User: Which surface does this nanobody cover on its target, the I78 family peptidase inhibitor from Pseudomonas typographi?

Target: MDNQHVVQALQHLLGTTYDKTTKSTVTELTGRTRVVGPNDITTREFDLQRVHVRVGAQGRIEAITFG

Starting nanobody: QVQLVESGGGLVQAGDSLRLSCAASGRTFSIQFAGWFRQALGKEREFVAVIELIDDIPYYTDSVKGRFTISRDNAKNTVYLQMNSLKPEDTAVYYCARLASYYSLRSGKFTEKWYWGQGTQVTVSS

Structure prediction before any mutation:
Amino acid sequence: MDNQHVVQALQHLLGTTYDKTTKSTVTELTGRTRVVGPNDITTREFDLQRVHVRVGAQGRIEAITFG
Amino acid sequence: QVQLVESGGGLVQAGDSLRLSCAASGRTFSIQFAGWFRQALGKEREFVAVIELIDDIPYYTDSVKGRFTISRDNAKNTVYLQMNSLKPEDTAVYYCARLASYYSLRSGKFTEKWYWGQGTQVTVSS
């Protein structure tokens, strides 16, 4: 599953509140095992398959980024 | 379009230092990563160093850790690679790169972009 298809699988999460279940939901929907939330420390790897869930000031998911 | 221009390459001796620069110009958009890749003769292009632009976290391939340092000057839209303790195996064409892969609510679409410079030759003699 490429990054465009990952975004398609996750589109319904955009605009919703990020919570403790969001990372496991991303993995279930996409098969991506490397998922980073807003409060996580990232590893020092450069990996365009790694999924980053970005949230705004209100805690809502505003972007999915890769790297 | 983003245009990338590398400079600072050259012929040096083992143990020397060089500093590469990459200036970006043209119309801009959010870019996640800026950095450097290299291609030695007969080999595939390989990752050297990138900096994630939102938080300035650098990433390096193992063979250059402790010798190379990536940095940037936001006012000049320029990224630098300081290369110290150069070895003959560092000989390659060095390419500046700007990379993005993301979806945001603001943009409403998936964006995936790869911008490359023309390359600058670094040659390290023993």
């Amino acid at each position: 599953m490429d990054n465009q298809h990952v975004v398609q699988a996750l589109q319904h999460l955009l605009g919703t509140t990020y919570d403790k279940t969001t990372k496991s939901t991303v993995t279930e929907l996409t098969g991506r095992t490397r998922v980073v939330g807003p409060n996580d420390i990232t590893t020092r790897e450069f990996d365009l398959q790694r999924v980053h869930v970005r949230v705004g000031a209100q805690g809502r998911i505003e972007a999915i980024t890769f790297g | 379009q983003v245009q990338l221009v590398e400079s600072g390459g050259g012929l040096v001796q083992a143990g020397d230092s060089l500093r590469l620069s990459c200036a970006a110009s043209g119309r801009t958009f959010s870019i996640q990563f800026a950095g450097w890749f290299r291609q030695a003769l007969g080999k595939e292009r390989e990752f050297v160093a990138v900096i994630e632009l939102i938080d300035d976290i650098p990433y390096y391939t193992d063979s250059v850790k402790g010798r190379f340092t990536i940095s940037r000057d936001n006012a000049k839209n320029t990224v630098y690679l300081q290369m110290n303790s150069l070895k003959p195996e560092d000989t390659a064409v060095y390419y500046c790169a700007r990379l993005a892969s993301y979806y945001s609510l603001r943009s409403g679409k998936f964006t995936e972009k790869w911008y490359w410079g023309q390359g600058t030759q670094v040659t390290v003699s023993s």

Expert: It covers the target's strand from E62 to F66, the helix bearing N3 and V7, and the loop around F46. The binder's CDR3 pairs with the strand through backbone hydrogen bonds, while its F33, F47, V50 and L99 surround target F46. Numbering is sequential along each chain, without an antibody scheme. All structures and binding effects here are computed predictions, not measurements.

User: What does Y59→R do in the binder?

Expert: It is predicted to weaken binding, so the parent sequence, the best design so far, stays unchanged. Y59 in CDR2 rests against target R44 and E45. Arginine also reaches target F46 and hydrogen bonds to the G67 backbone, but brings its positive charge near target R50. Binder E112 and W114 gain contacts, while S101 loses its hold on target N3 and F66. That loss and the repulsion may outweigh the gains.

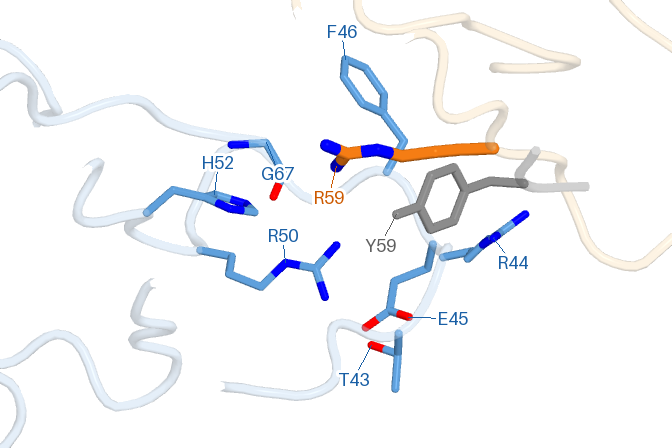
Y59→R, with the old side chain gray, the new one orange, and target residues including R44, F46, R50 and G67 blue. Here and below, any dashes link polar atoms that lie close in one sampled model; a bond that most other predictions lack is treated as absent in the text.

User: And the opposite charge, Y59→D?

Expert: This variant is far inferior by the score. Aspartate might seem suited to the nearby target arginines, but it removes the ring lying against target R44 and E45. No reliable binding arrangement emerges, so its contacts are unknown.

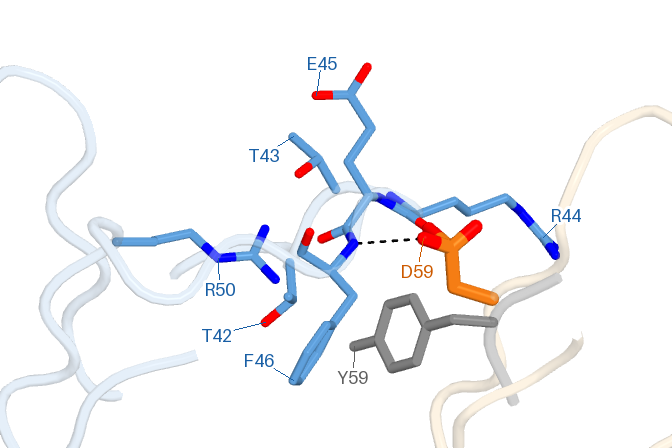
Y59→D beside target R44, E45, F46 and R50.

User: What about Y59→H?

Expert: It is expected to reduce affinity greatly, and again the complex cannot be modelled with confidence. Histidine's smaller, more polar ring apparently cannot stand in for tyrosine against target R44 and E45.

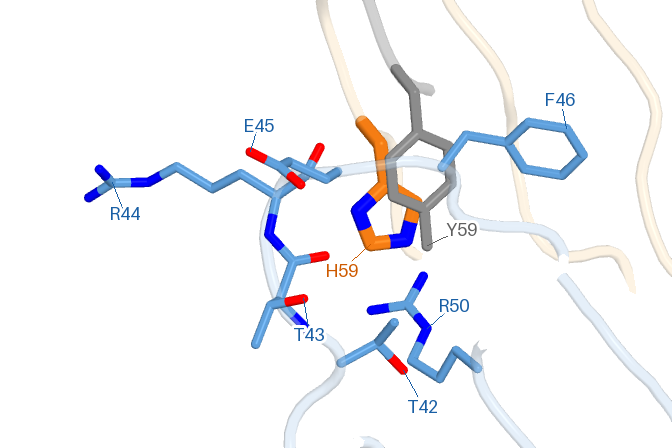
Y59→H with target R44, E45, F46 and R50.

User: How does I54→E fare?

Expert: It is predicted to strengthen binding and enters the parent sequence. Neither isoleucine nor glutamate at this CDR2 position touches the target consistently, so the contacts do not explain the gain.

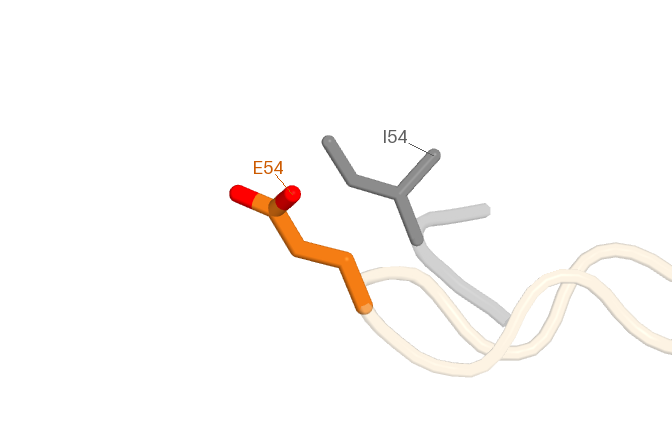
I54→E, with no target residue near enough to draw.

User: What happens with F33→L?

Expert: Predicted binding weakens sharply. F33 in CDR1 lies against target F46 and G67, and with leucine the binder has no dependable placement. Hydrophobicity alone seems insufficient, suggesting that the broad, flat ring matters.

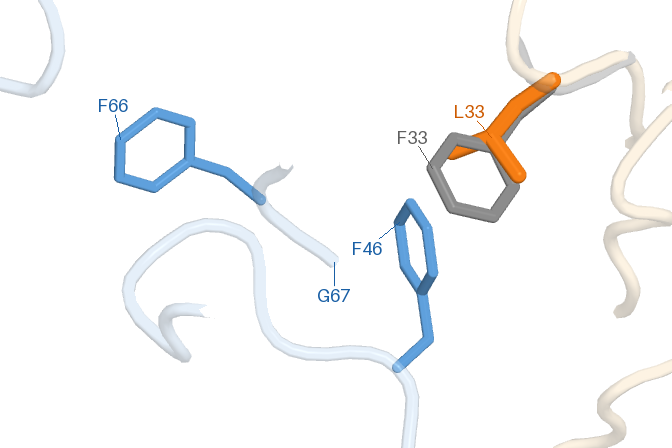
F33→L laid onto the earlier design's pose, near target F46, F66 and G67.

User: And E112→N?

Expert: The variant is inferior by the score. E112 in CDR3 only grazes target N3, and asparagine makes no lasting contact. Binder S101 also loses its hydrogen bond to N3, so the glutamate may help position CDR3 against the helix.

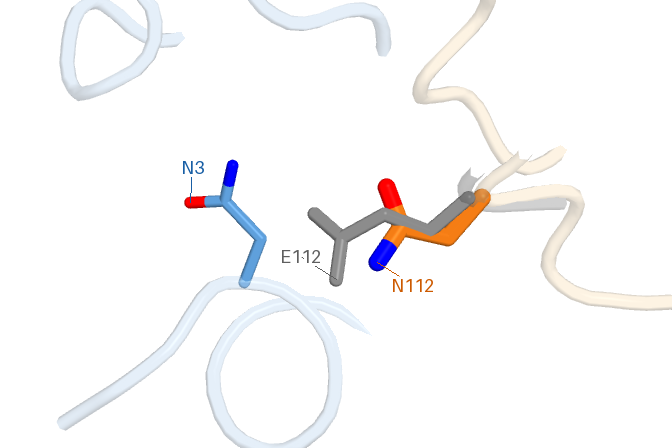
E112→N near target N3.

User: What is the effect of S104→R?

Expert: It is expected to enhance affinity and joins E54 in the parent sequence. Both serine and arginine at this CDR3 position merely brush target E62 and A63. Attraction to the negative E62 is plausible, although no salt bridge appears.

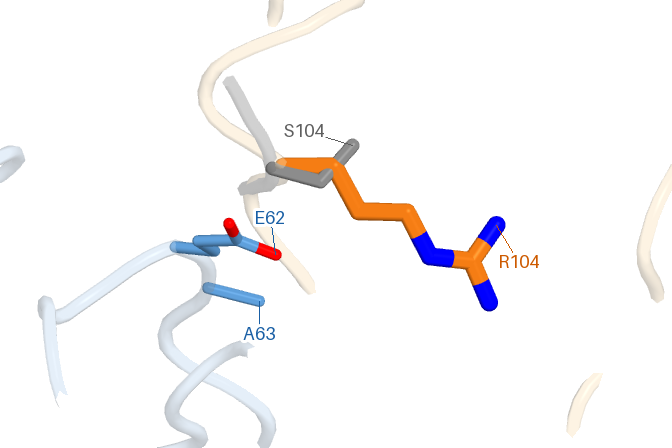
S104→R beside target E62 and A63.

User: What about Y103→N + L105→K?

Expert: The pair is predicted to weaken binding greatly. In the parent's CDR3, Y103 covers target V7 and L14, L105 meets target L14 and E62, and both bond to the strand through their backbones. The variant has no reliable placement. Polar side chains probably suit this hydrophobic patch poorly, though neither replacement can be blamed individually.

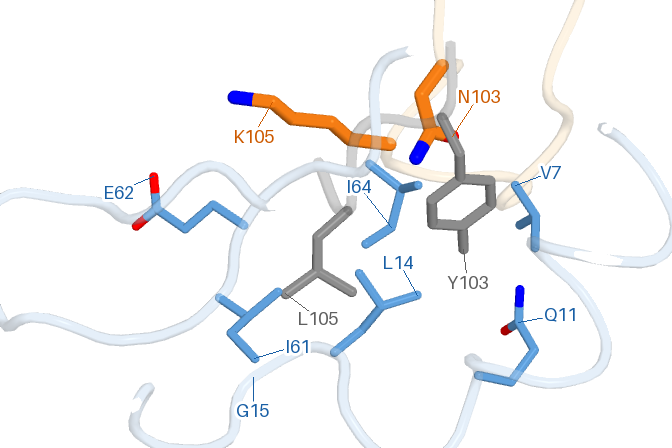
Y103→N + L105→K laid onto the earlier design's pose, with target V7, L14, E62 and I64.

User: How does Y59→R behave with E54 and R104 present?

Expert: It is far inferior by the score, and tyrosine stays. Arginine keeps the contact with target R44 and bonds to the E45 and G67 backbones, still close to R50. Binder E112 and W114 again gain contacts, but L99 leaves target F46, and S101 loses its hydrogen bonds to target N3 and F66. The new bonds seem to come at the expense of CDR3's fit.

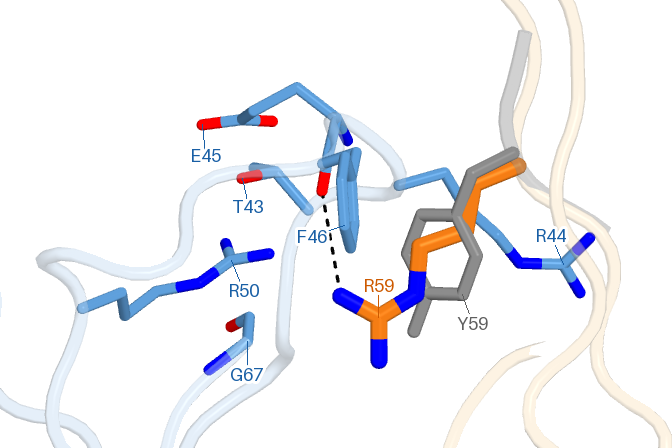
Y59→R among target R44, E45, R50 and G67.

User: What does W114→F do?

Expert: It is expected to enhance affinity and is carried forward. Either ring at this CDR3 position touches target L48. Binder framework residue F37 now reaches target F46, while binder Q32 loses its bond to the target F66 backbone and L99 loses contact with target L48. The smaller ring may let the framework settle closer around F46.

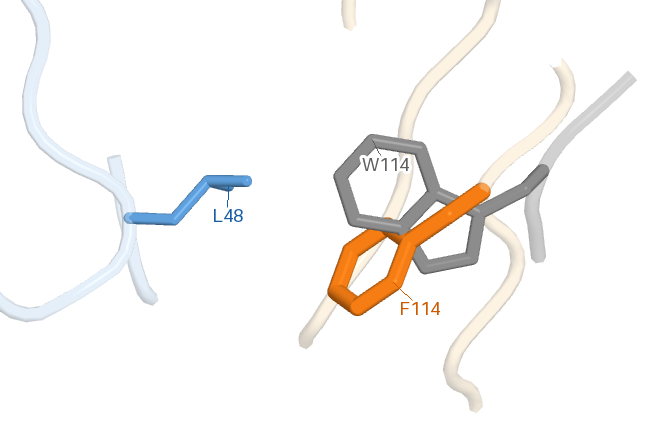
W114→F next to target L48.

User: And F29→D?

Expert: Predicted binding is essentially unchanged, so the parent sequence keeps F29. Neither residue at this CDR1 position engages the target steadily, which fits its tolerance of such different chemistry.

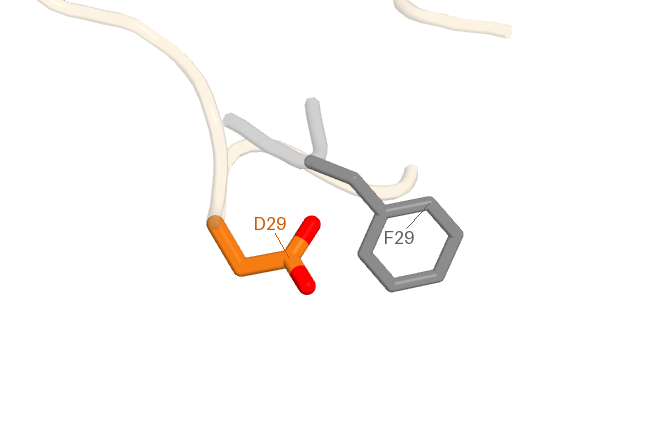
F29→D, with no target residue close enough to show.

User: What about F33→Y?

Expert: It is comparable by the score and is not adopted. Tyrosine meets target F46 and G67 just as phenylalanine does. Set beside the leucine result, this suggests that the aromatic ring matters and an added hydroxyl is tolerated.

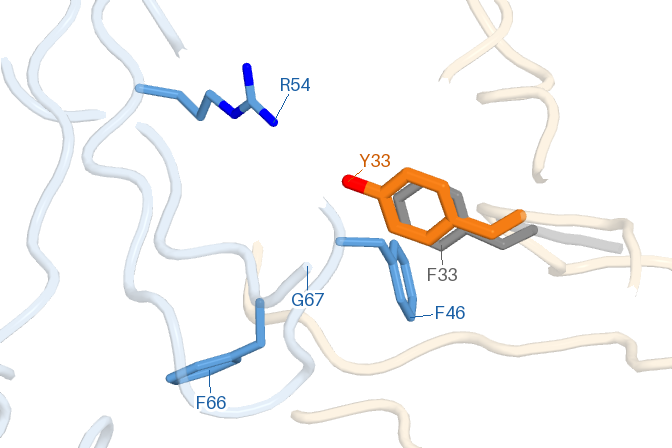
F33→Y with target F46, R54, F66 and G67.

User: How does Y103→F compare?

Expert: Expected affinity stays about the same, and Y103 remains. Phenylalanine preserves the contacts with target V7 and L14 and the backbone bond to I64, so the hydroxyl appears dispensable.

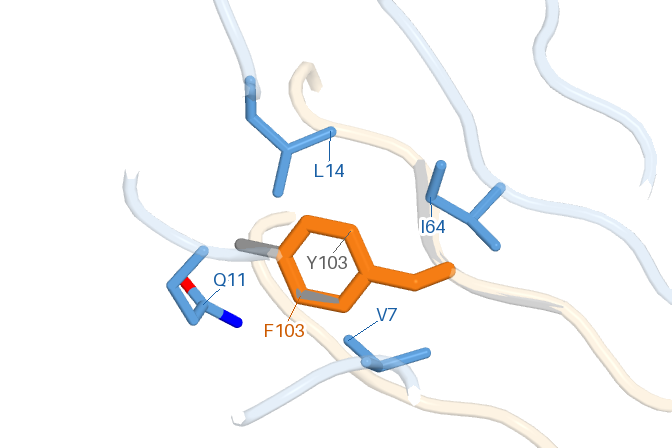
Y103→F beside target V7, Q11, L14 and I64.

User: What happens with A34→S + Y59→R?

Expert: The variant is about level with the parent by the score, and neither replacement is kept. Position 34 in CDR1 has no stable target contact before or after. Binder Y59 now touches only target R44, and arginine retains that contact while adding a bond to the E45 backbone, near target R50. Binder S101 loses nothing this time, but whether S34 or the inherited F114 makes arginine tolerable is unresolved.

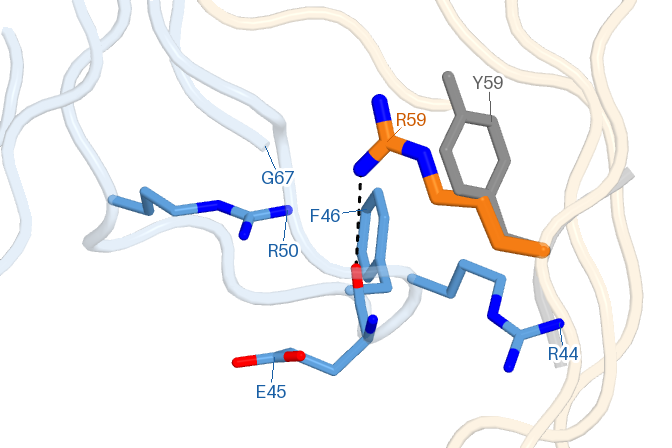
Y59→R with target R44, E45, F46, R50 and G67.

User: And F33→Y + Y59→F?

Expert: Little change in affinity is expected, and the parent sequence stands. Binder residue 33 still meets target F46 and G67, and residue 59 still lies against target R44. With both rings retained, the hydroxyls seem to matter little.

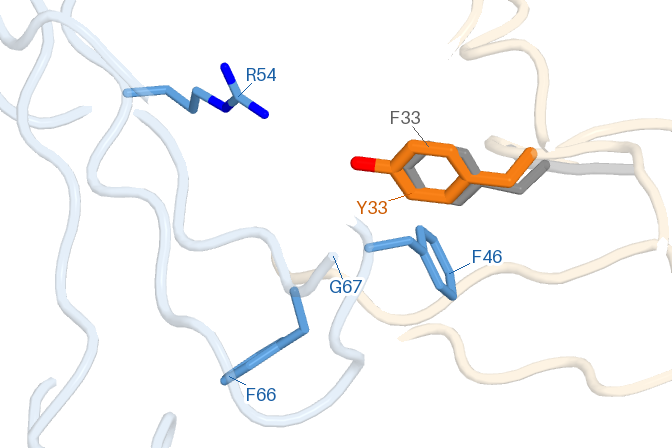
F33→Y near target F46, R54, F66 and G67.

User: What about Y59→R + G108→R?

Expert: Together they are predicted to strengthen binding, and both enter the parent sequence. R59 keeps tyrosine's contact with target R44 and adds hydrogen bonds to the E45 and G67 backbones, despite nearby target R50. No contacts are lost elsewhere. Position 108 in CDR3 has no persistent target contact as glycine or arginine, so its role is unexplained. Neither replacement appears alone on this parent, and the credit belongs to the pair.

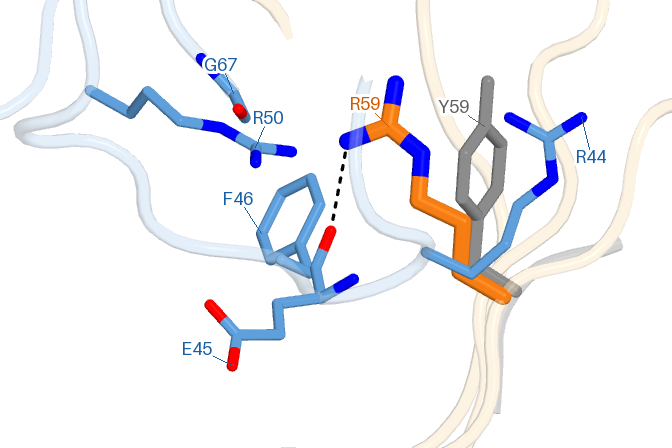
Y59→R beside target R44, E45, R50 and G67.

User: What does S101→L do?

Expert: It is expected to reduce affinity greatly. S101 in CDR3 hydrogen bonds to target N3 and sits against F66. Leucine keeps the F66 contact and backbone pairing and reaches target L48, but loses the N3 bond. Binder Y103 and F110 gain contacts with target Q11 and F66, respectively, while binder F47 loses target E45. The missing bond or the extra bulk may cost more than the new contacts return.

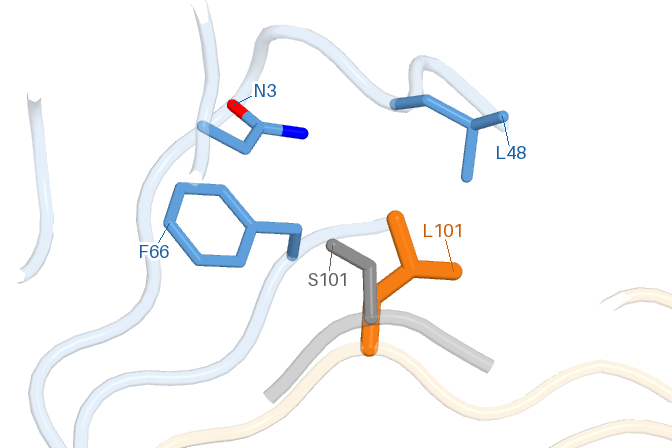
S101→L among target N3, L48 and F66.

User: And P58→L + L105→M?

Expert: Predicted binding is much the same, so neither is retained. Binder P58 in CDR2 only skims target R44, and leucine there makes no regular contact. M105 preserves the contacts with target L14 and E62, including the backbone bond, and adds G15. Another hydrophobic side chain thus seems acceptable at 105.

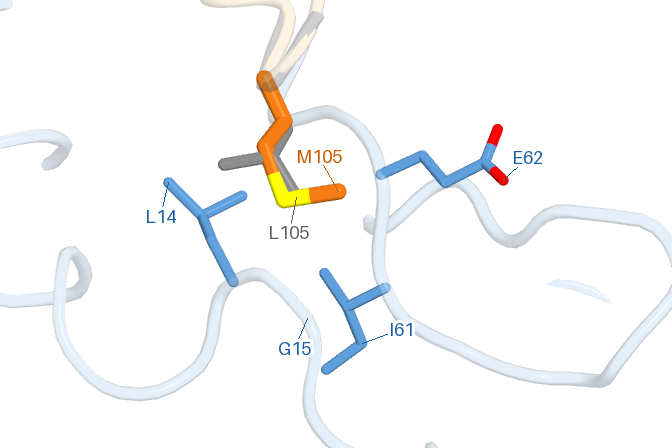
L105→M with target L14, G15, I61 and E62.

User: Which design is best overall?

Expert: The one carrying I54→E + Y59→R + S104→R + G108→R + W114→F. It is far superior to the starting nanobody by the score, and its interface is predicted with confidence.

Final nanobody: QVQLVESGGGLVQAGDSLRLSCAASGRTFSIQFAGWFRQALGKEREFVAVIELEDDIPRYTDSVKGRFTISRDNAKNTVYLQMNSLKPEDTAVYYCARLASYYRLRSRKFTEKFYWGQGTQVTVSS

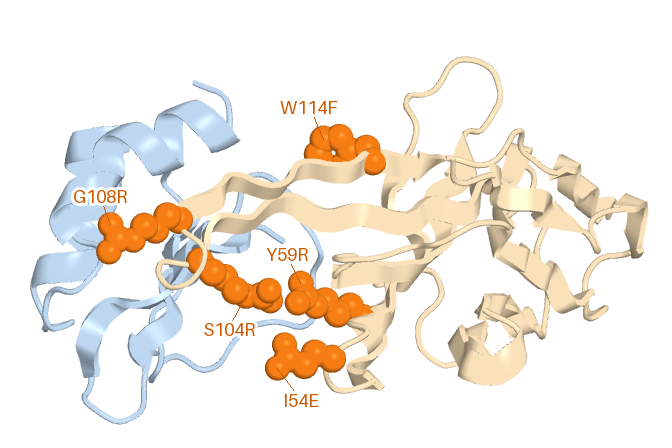
The whole final complex, with the target pale blue, the binder pale orange, and side chains that differ from the start as orange spheres.

User: What does this target want from a binder?

Expert: The predictions favor a CDR3 whose residues 101, 103 and 105 pair with the backbone of target F66, I64 and E62. They prefer a small, polar serine at 101 to bond with target N3, an aromatic ring at 103 over target V7 and L14, and a hydrophobic leucine or methionine at 105. Binder Y102 and F110 extend the interface over target T65 and the helix.

They also favor a hydrophobic pocket for target F46, built from binder F33, F37, F47, V50 and L99, with an aromatic ring at 33 and phenylalanine at 114 beside target L48. Binder position 59 accepts tyrosine, and apparently phenylalanine, against target R44. Arginine there depends on context, and is favored only in the variant that also has R108 and F114. Binder E54 and R104 are favored despite little or no direct contact.

The predictions argue against leucine at binder positions 33 or 101, aspartate or histidine at 59, asparagine at 112, and making 103 and 105 polar together. Above all, they discourage gaining contacts at the cost of CDR3's hydrogen bonds to target N3 and F66.